# Designing a nanobody against an XRE-family helix-turn-helix protein

The chemical problem at this site was to cover a small hydrophobic patch while satisfying the polar groups around it. Leucine and isoleucine side chains lay beside lysine, glutamate, glutamine and exposed backbone, so a binder had to offer nonpolar surface, charges and hydrogen-bonding partners within a short distance. The target was a transcriptional regulator with an XRE-family helix-turn-helix domain from Thermoactinomycetaceae, and the binder was a nanobody (VHH).

Target sequence: MDNIVDFLKFHRKKVGLTQRQVAKLLGISRAFYSNIEGGRRKTPYENIYQLAEILEVNVETLLHYYAFRWRVWKGEEAL

Starting nanobody: QVQLVESGGGLVQAGGSLRLSCAASGRTFSDLSMGWFRQAPGKEREFVAAISKGDGSTYYADSVKGRFTISRDNAKNTVYLQMNSLKPEDTAVYYCAAGKNKRFLEIAEMYDYWGQGTQVTVSS

Here is the predicted structure of the unmutated complex.
């Protein structure tokens, strides 16, 4: 799958969860999650790992879709 | 399309036991995860116990662990809650619930079907 909208929807349905159920698990409103799944809003940084666990997907895949980068004084010293 | 009817509630002295039953009607019972929730007056509904569809894994709230046992009989389309060593704080309306998910069973939102509840009262 080449876009976040199709990816999120497919994996949510694969694990048998509604948008309301995912929103409850994330501690956010259903409307907020609908915007995330519809591509109108990025998944907040604080929810990325939990969303990956809920949908049973590789967290690196979600990070890639959102182009999030964790640069924490990172391997610059050797690389 | 699934109906749930609880029974077995009543008045019991502290330290006593009750067994709740929940009969399910409708589609295949073995495809449903089953849960028990309870609500005391003025409090929010809380998770008590669940049994997962498929492998039958069981889950309990910390407040009832070791005292309550959930089980199911697929031949009778019934889930049970054996409640031992009852305490006054166990007094509540107990609700049977059913859903199609096997994960996150402590969350009420995972359940699509609910019974009307049965009153359990534990006196000192």
């Amino acid at each position: 799958m080449d876009n976040i909208v199709d990816f999120l929807k497919f994996h949510r349905k694969k694990v048998g969860l509604t948008q309301r159920q995912v929103a409850k698990l994330l501690g956010i409103s259903r409307a907020f999650y609908s915007n995330i799944e519809g591509g109108r809003r990025k998944t907040p940084y604080e929810n990325i790992y939990q969303l990956a666990e809920i949908l049973e997907v590789n967290v690196e895949t979600l990070l890639h879709y959102y182009a999030f980068r964790w640069r924490v004084w990172k391997g610059e010293e050797a690389l | 399309q699934v109906q749930l009817v609880e029974s077995g509630g009543g008045l019991v002295q502290a330290g006593g036991s009750l067994r709740l039953s929940c009969a399910a009607s409708g589609r295949t019972f073995s495809d449903l995860s089953m849960g028990w929730f309870r609500q005391a007056p003025g409090k929010e509904r809380e998770f008590v116990a669940a049994i997962s569809k498929g492998d039958g894994s069981t889950y309990y709230a910390d407040s009832v662990k070791g005292r309550f046992t959930i089980s199911r009989d697929n031949a009778k389309n019934t889930v049970y809650l054996q409640m031992n060593s009852l305490k006054p704080e166990d007094t509540a309306v107990y609700y049977c619930a059913a859903g199609k998910n096997k994960r996150f069973l402590e969350i009420a939102e995972m359940y699509d079907y609910w019974g009307q509840g049965t009153q359990v009262t534990v006196s000192s």

All structures and outcomes here came from computed predictions of the interface, and no affinity was measured. Residues are numbered sequentially along each chain, without an antibody numbering scheme.

The starting nanobody engaged the target through its third hypervariable loop, CDR3, where every change below was made. Binder Arg103 hydrogen-bonded to the backbone of target Glu53 and Ile54 and formed a salt bridge with Glu56. Binder Phe104 rested on target Leu25 and Ile54, while Met110 lay against target Leu17, Gln21 and Leu25. Binder Ile107 touched target Lys24, and Glu109 paired with that lysine, leaned on Arg20 and hydrogen-bonded through its backbone to Gln21.

## 1. N101L, F104H, E109N

With N101L, F104H and E109N, predicted binding was weaker than for the starting design. The variant could not be placed confidently, so its new contacts were unknown. Asn109 lacked the charge that had paired with target Lys24, and His104 offered a more polar ring to Leu25 and Ile54. Either could have hurt, as could leucine at 101, where asparagine had only brushed the target.

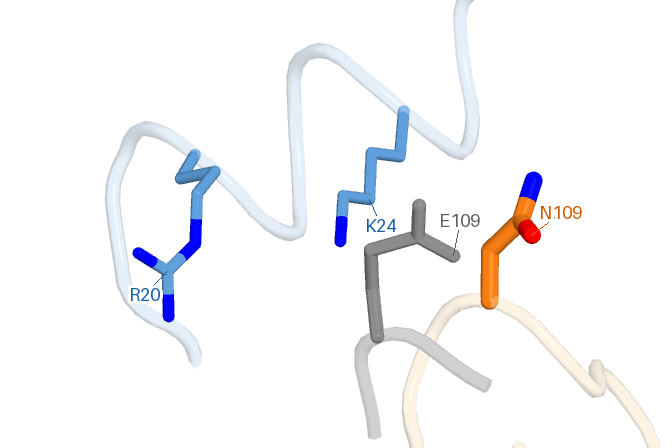
The E109N change is shown near target Arg20 and Lys24, with the old side chain gray, the new one orange and target residues blue. Dashes in these pictures mark polar contacts in a single prediction; a bond that most other predictions lack is treated as absent in the text.

## 2. F104L, E109W

Applying F104L and E109W to the starting design gave a poorer predicted binder. Again no reliable binding arrangement emerged. Leucine kept position 104 hydrophobic but lacked the flat ring, while tryptophan put a bulky neutral group where a carboxylate had met target Lys24. The loss of that charge, shared with the first variant, was one plausible cause.

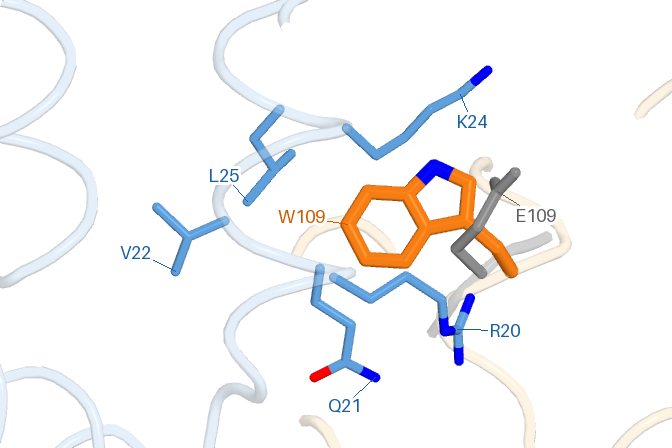
E109W is shown near target Arg20, Gln21, Lys24 and Leu25, with the variant laid onto the earlier design's pose.

## 3. N101T, K102R, F104Y

After N101T, K102R and F104Y, the modelled interface improved greatly, and this variant became the best design so far. Where Asn101 had made only glancing contact, Thr101 hydrogen-bonded to the backbone of target Val15 and packed against Leu17. Threonine carries both a hydroxyl and a methyl group, which suits a loop edge presenting backbone beside a leucine.

Lys102 had held no steady contact, whereas Arg102 joined Arg103 in pairing with target Glu56. Tyr104 stayed on target Leu25, though it no longer packed on Ile54. Elsewhere, binder Lys100 settled against target Gly16, Asp112 hydrogen-bonded to Gln21, and Met110 traded Leu17 for Lys24. The new polar contacts offered a reasonable explanation, but no single change could be given the credit.

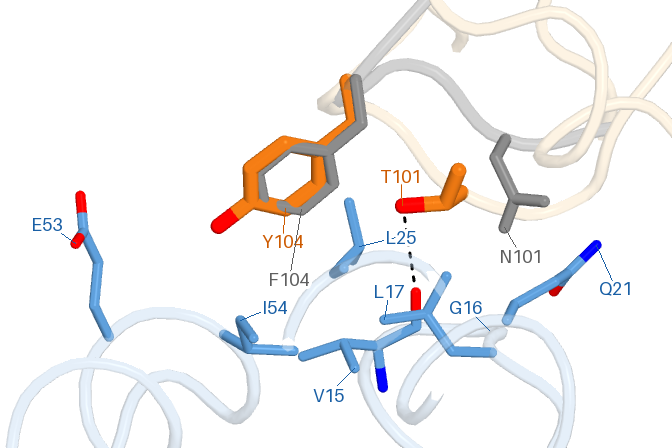
N101T and F104Y are shown with target Val15, Gly16, Leu17, Leu25 and Ile54.

## 4. Y104H, Y111H

The changes Y104H and Y111H made predicted binding much weaker than that of the best design so far. His104 still lay on target Leu25, and His111 grazed Gln21 as the tyrosine had. Binder Arg103, however, lost its hydrogen bond to the backbone of target Ile54 and gained a salt bridge with Glu53. The smaller ring may have supported its neighbor differently, although these modest shifts did not fully explain so large a drop.

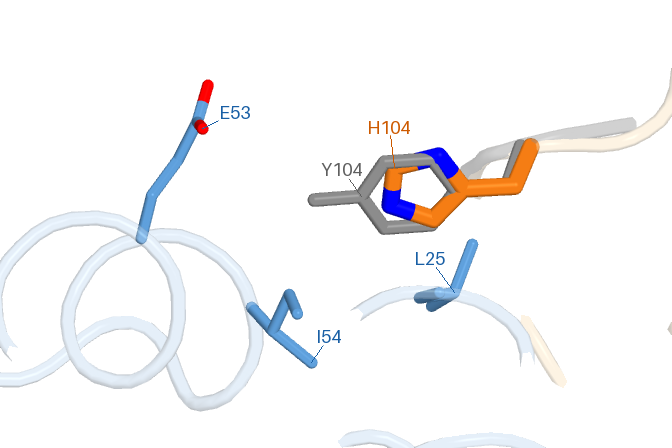
Y104H is shown beside target Leu25, Glu53 and Ile54.

## 5. R103I, Y104V, Y111I

The combination of R103I, Y104V and Y111I was computed to be highly unfavorable, and the model found no dependable placement for it. An isoleucine side chain could supply neither the hydrogen bonds of Arg103 to the target backbone nor its charge for Glu56. Valine also offered target Leu25 less surface than tyrosine, so several losses probably coincided.

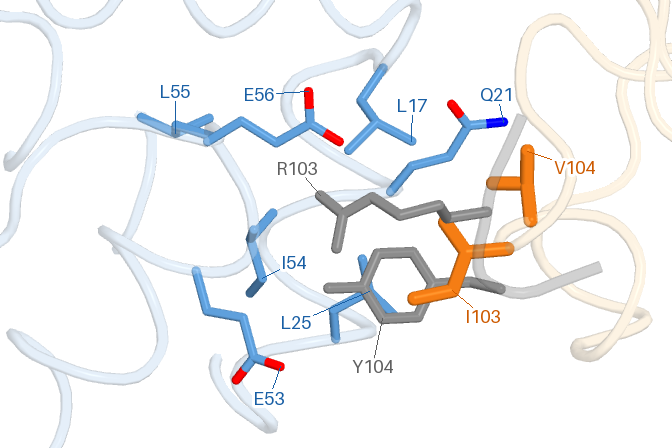
R103I and Y104V are shown near target Leu25, Glu53, Ile54 and Glu56, superimposed on the earlier design's pose.

## 6. Y104G, Y111V

With Y104G and Y111V, the modelled interface deteriorated sharply. How the variant would sit on the target was left uncertain. Glycine removed the side chain that had covered target Leu25 and probably loosened the loop. Tyr111 had scarcely reached target Gln21, but it may have helped shape CDR3 from within the nanobody.

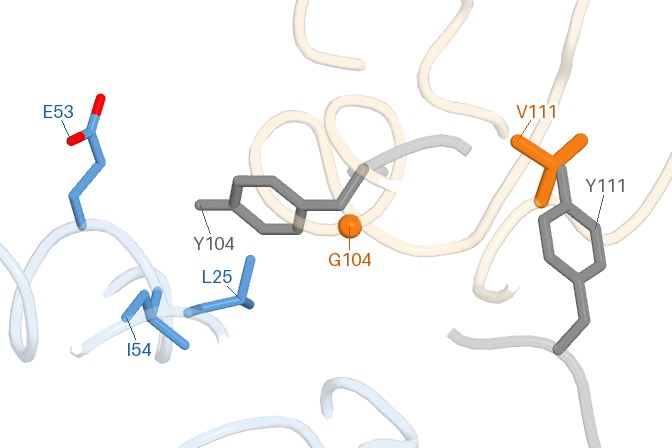
The variant carrying Y104G and Y111V is shown around target Leu25, Glu53 and Ile54.

## 7. K100N, I107E, M110W

Together, K100N, I107E and M110W were predicted to diminish binding greatly. No trustworthy complex resulted. Flexible Met110 had fitted among target Gln21, Lys24 and Leu25, where a rigid indole may have been too large. The variant also shortened the side chain at target Gly16 and put a charge at 107, close to Leu25 as well as Lys24.

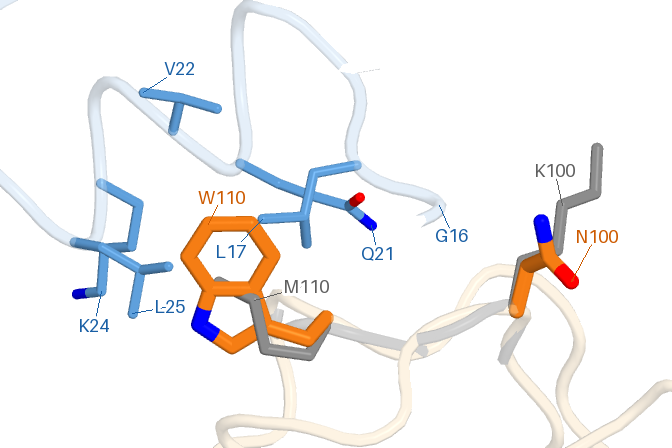
M110W and K100N are shown near target Gly16, Gln21, Lys24 and Leu25, overlaid on the earlier design's pose.

## 8. R102S, Y104L

The variant with R102S and Y104L was a much poorer predicted binder, and its position on the target was unresolved. Serine, short and neutral, could not reproduce the salt bridge from Arg102 to target Glu56. Leucine meanwhile replaced the ring on target Leu25, and the two effects could not be separated.

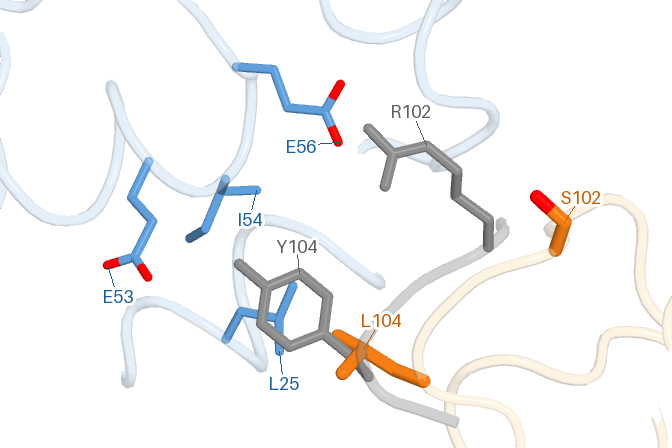
Y104L and R102S are shown with target Leu25, Glu53, Ile54 and Glu56.

## 9. E109D, D112N

With E109D and D112N, predicted binding was stronger, and both changes were carried forward in the new best design so far. Asp109 kept what glutamate had provided: packing and a salt bridge with target Lys24, and a backbone hydrogen bond to Gln21. Asn112 gave up the hydrogen bond from Asp112 to Gln21 and only skimmed that residue and Thr18, while the backbone of binder Met110 gained a hydrogen bond to Gln21.

The shorter acid may have let the loop sit more snugly against this helix. That remained an inference, since neither change was made alone.

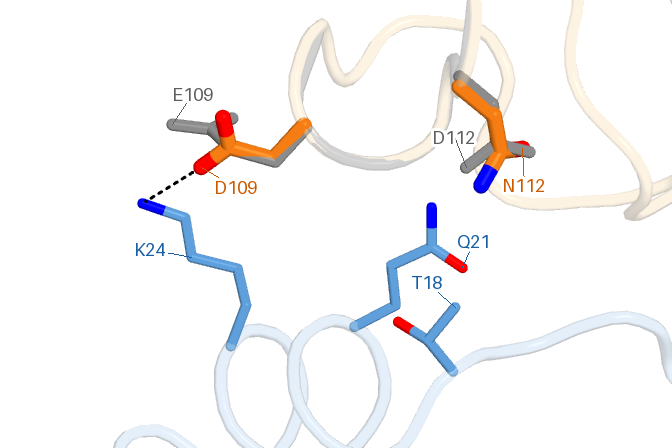
E109D and D112N are shown beside target Thr18, Gln21 and Lys24.

## 10. R103Y, D109P

Introducing R103Y and D109P caused the modelled interface to deteriorate severely. The prediction settled on no convincing arrangement. Tyrosine removed a positive charge facing target Glu56, and proline removed the negative charge facing Lys24. Proline also restricts the backbone and lacks an amide hydrogen, which may have disturbed the loop beside target Gln21.

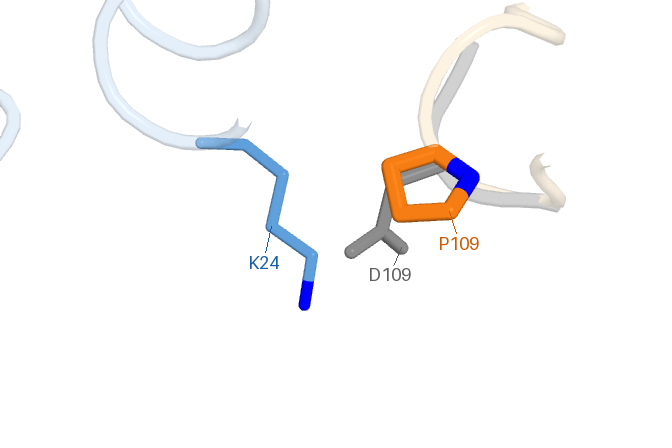
D109P is shown near target Lys24, with the variant placed on the earlier design's pose.

## 11. K100N, T101H, N112D

The set K100N, T101H and N112D was computed to be strongly unfavorable. Asn100 no longer packed on target Gly16, and His101 lost threonine's hydrogen bond to the Val15 backbone and its packing against Leu17. Both new residues only brushed that stretch. Asp112 regained its hydrogen bond to target Gln21 and binder Tyr104 picked up Ile54, but these gains apparently could not offset the looser hold around Gly16.

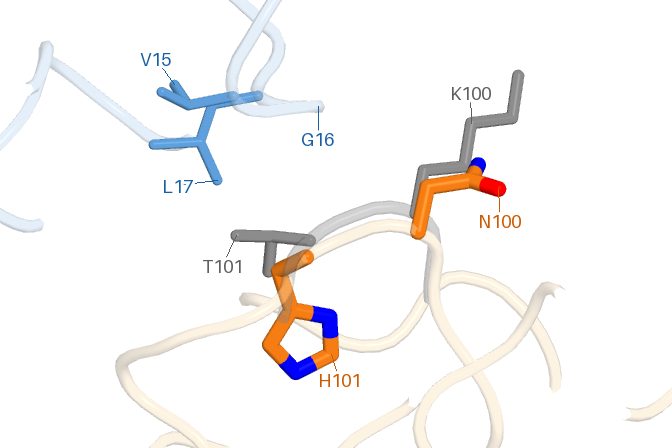
T101H and K100N are shown with target Val15, Gly16 and Leu17.

## 12. Y104L, Y111E, N112Y

Predicted binding was far weaker with Y104L, Y111E and N112Y. The variant had no well-defined position, leaving only chemical reasoning. It removed the ring from target Leu25, exchanged another ring for a charge at 111, and added bulk near target Thr18 and Gln21. Any of these might have unsettled the loop.

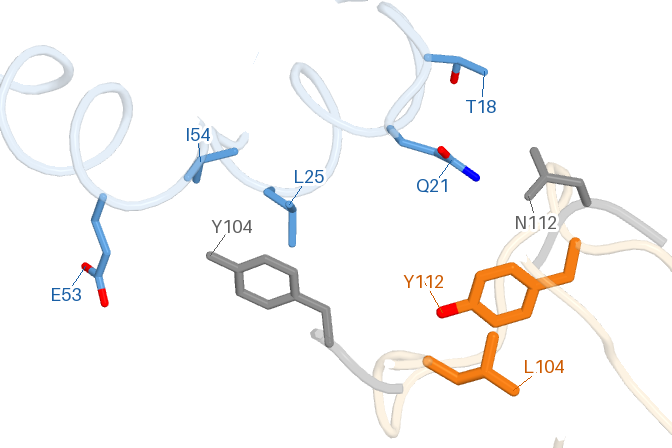
Y104L and N112Y are shown near target Thr18, Gln21, Leu25 and Ile54, laid over the earlier design's pose.

## 13. K100Y, T101W

The pair K100Y and T101W produced a far poorer predicted binder that could not be docked with confidence. Large rings now occupied the positions that had fitted closely against target Val15, Gly16 and Leu17. Tryptophan lacked threonine's hydroxyl, and crowding at this loop was a plausible further cost.

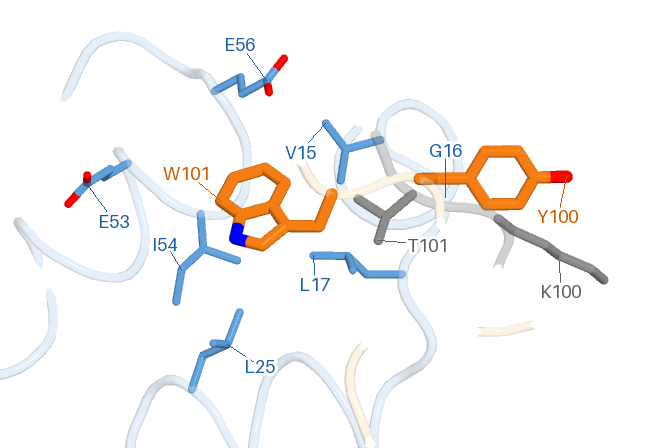
T101W and K100Y are shown with target residues including Val15, Gly16 and Leu17.

## 14. K100L, A108E

K100L and A108E left predicted binding about the same, and the changes were not kept. Leu100 packed on target Gly16 as lysine had, suggesting that this contact relied on hydrocarbon surface more than on charge. Glu108, like the alanine before it, had no steady partner on the target. Binder Asn112 gained a hydrogen bond to target Gln21 without an evident net benefit.

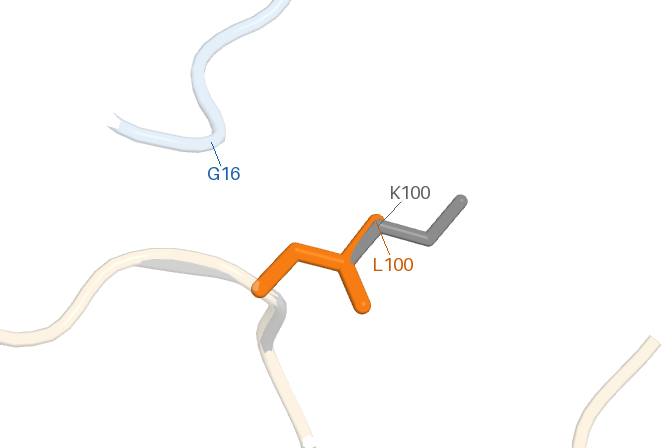
K100L is shown next to target Gly16.

## 15. Y104W, N112D

The changes Y104W and N112D were predicted to diminish binding. Trp104 reached target Ile54 as well as Leu25, and Asp112 hydrogen-bonded to Gln21. Yet binder Arg103 lost its hydrogen bond to the Ile54 backbone and its packing on Glu56, while gaining a salt bridge with Glu53. A similar shift had accompanied histidine at 104, hinting that the ring there influenced how the arginine sat. Undoing D112N may also have contributed.

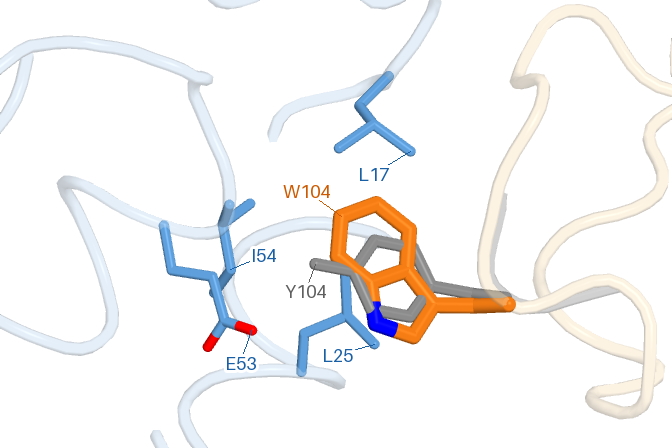
Y104W is shown among target Leu17, Leu25, Glu53 and Ile54.

## 16. Y104L, Y111M

With Y104L and Y111M, the modelled interface deteriorated greatly, and no credible bound arrangement was found. Both positions stayed hydrophobic but lost their rings, so hydrophobicity alone seemed insufficient. Since Tyr111 was only ever replaced alongside Tyr104, its own contribution remained unknown.

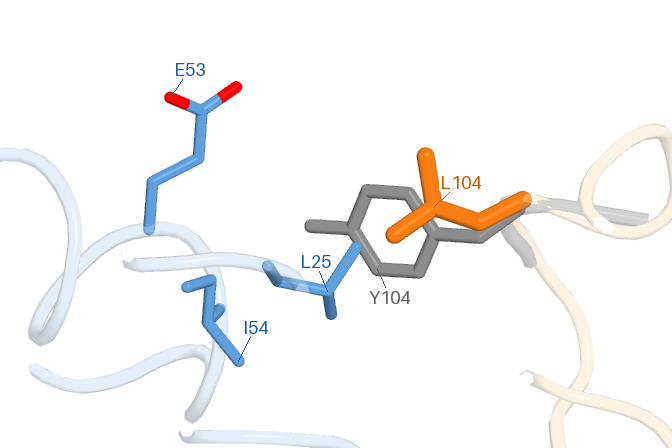
Y104L is shown near target Leu25, Glu53 and Ile54, with the variant aligned to the earlier design's pose.

## The resulting design and what the target wants

The best design overall was variant 9, carrying N101T, K102R, F104Y, E109D and D112N. It was a much better predicted binder than the starting nanobody, although its modelled interface was only moderately confident.

Final nanobody: QVQLVESGGGLVQAGGSLRLSCAASGRTFSDLSMGWFRQAPGKEREFVAAISKGDGSTYYADSVKGRFTISRDNAKNTVYLQMNSLKPEDTAVYYCAAGKTRRYLEIADMYNYWGQGTQVTVSS

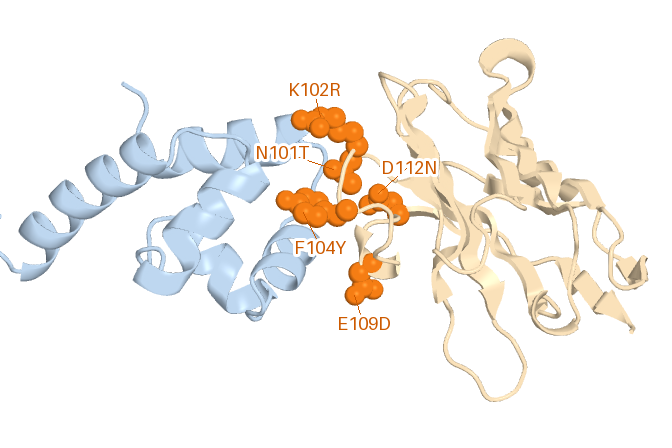
The whole final complex is shown with the target pale blue, the binder pale orange and the side chains that differ from the start as orange spheres.

The predictions favored a CDR3 with a nonpolar center held between polar anchors. At the center, binder Tyr104 and a flexible Met110 covered target Leu25. On one side, arginines at 102 and 103 met target Glu56, with Arg103 also bonding to the backbone of Glu53 and Ile54. On the other, an acid at 109, aspartate in the best design, paired with target Lys24, while the backbone at 109 and 110 engaged Gln21. A small threonine at 101 suited target Val15 and Leu17, and either lysine or leucine at 100 could cover Gly16. Position 108 appeared tolerant, and the best design had a neutral asparagine at 112.

The predictions disfavored variants that removed the charges at 102, 103 or 109, placed bulky rings at 100, 101 or 110, or replaced Tyr104, whether or not Tyr111 was replaced with it. Because changes always came in groups, these preferences were inferred from combinations. Extra side-chain contacts were not enough in themselves: the favored designs also kept their hydrogen bonds to the target's backbone at Val15 and Ile54.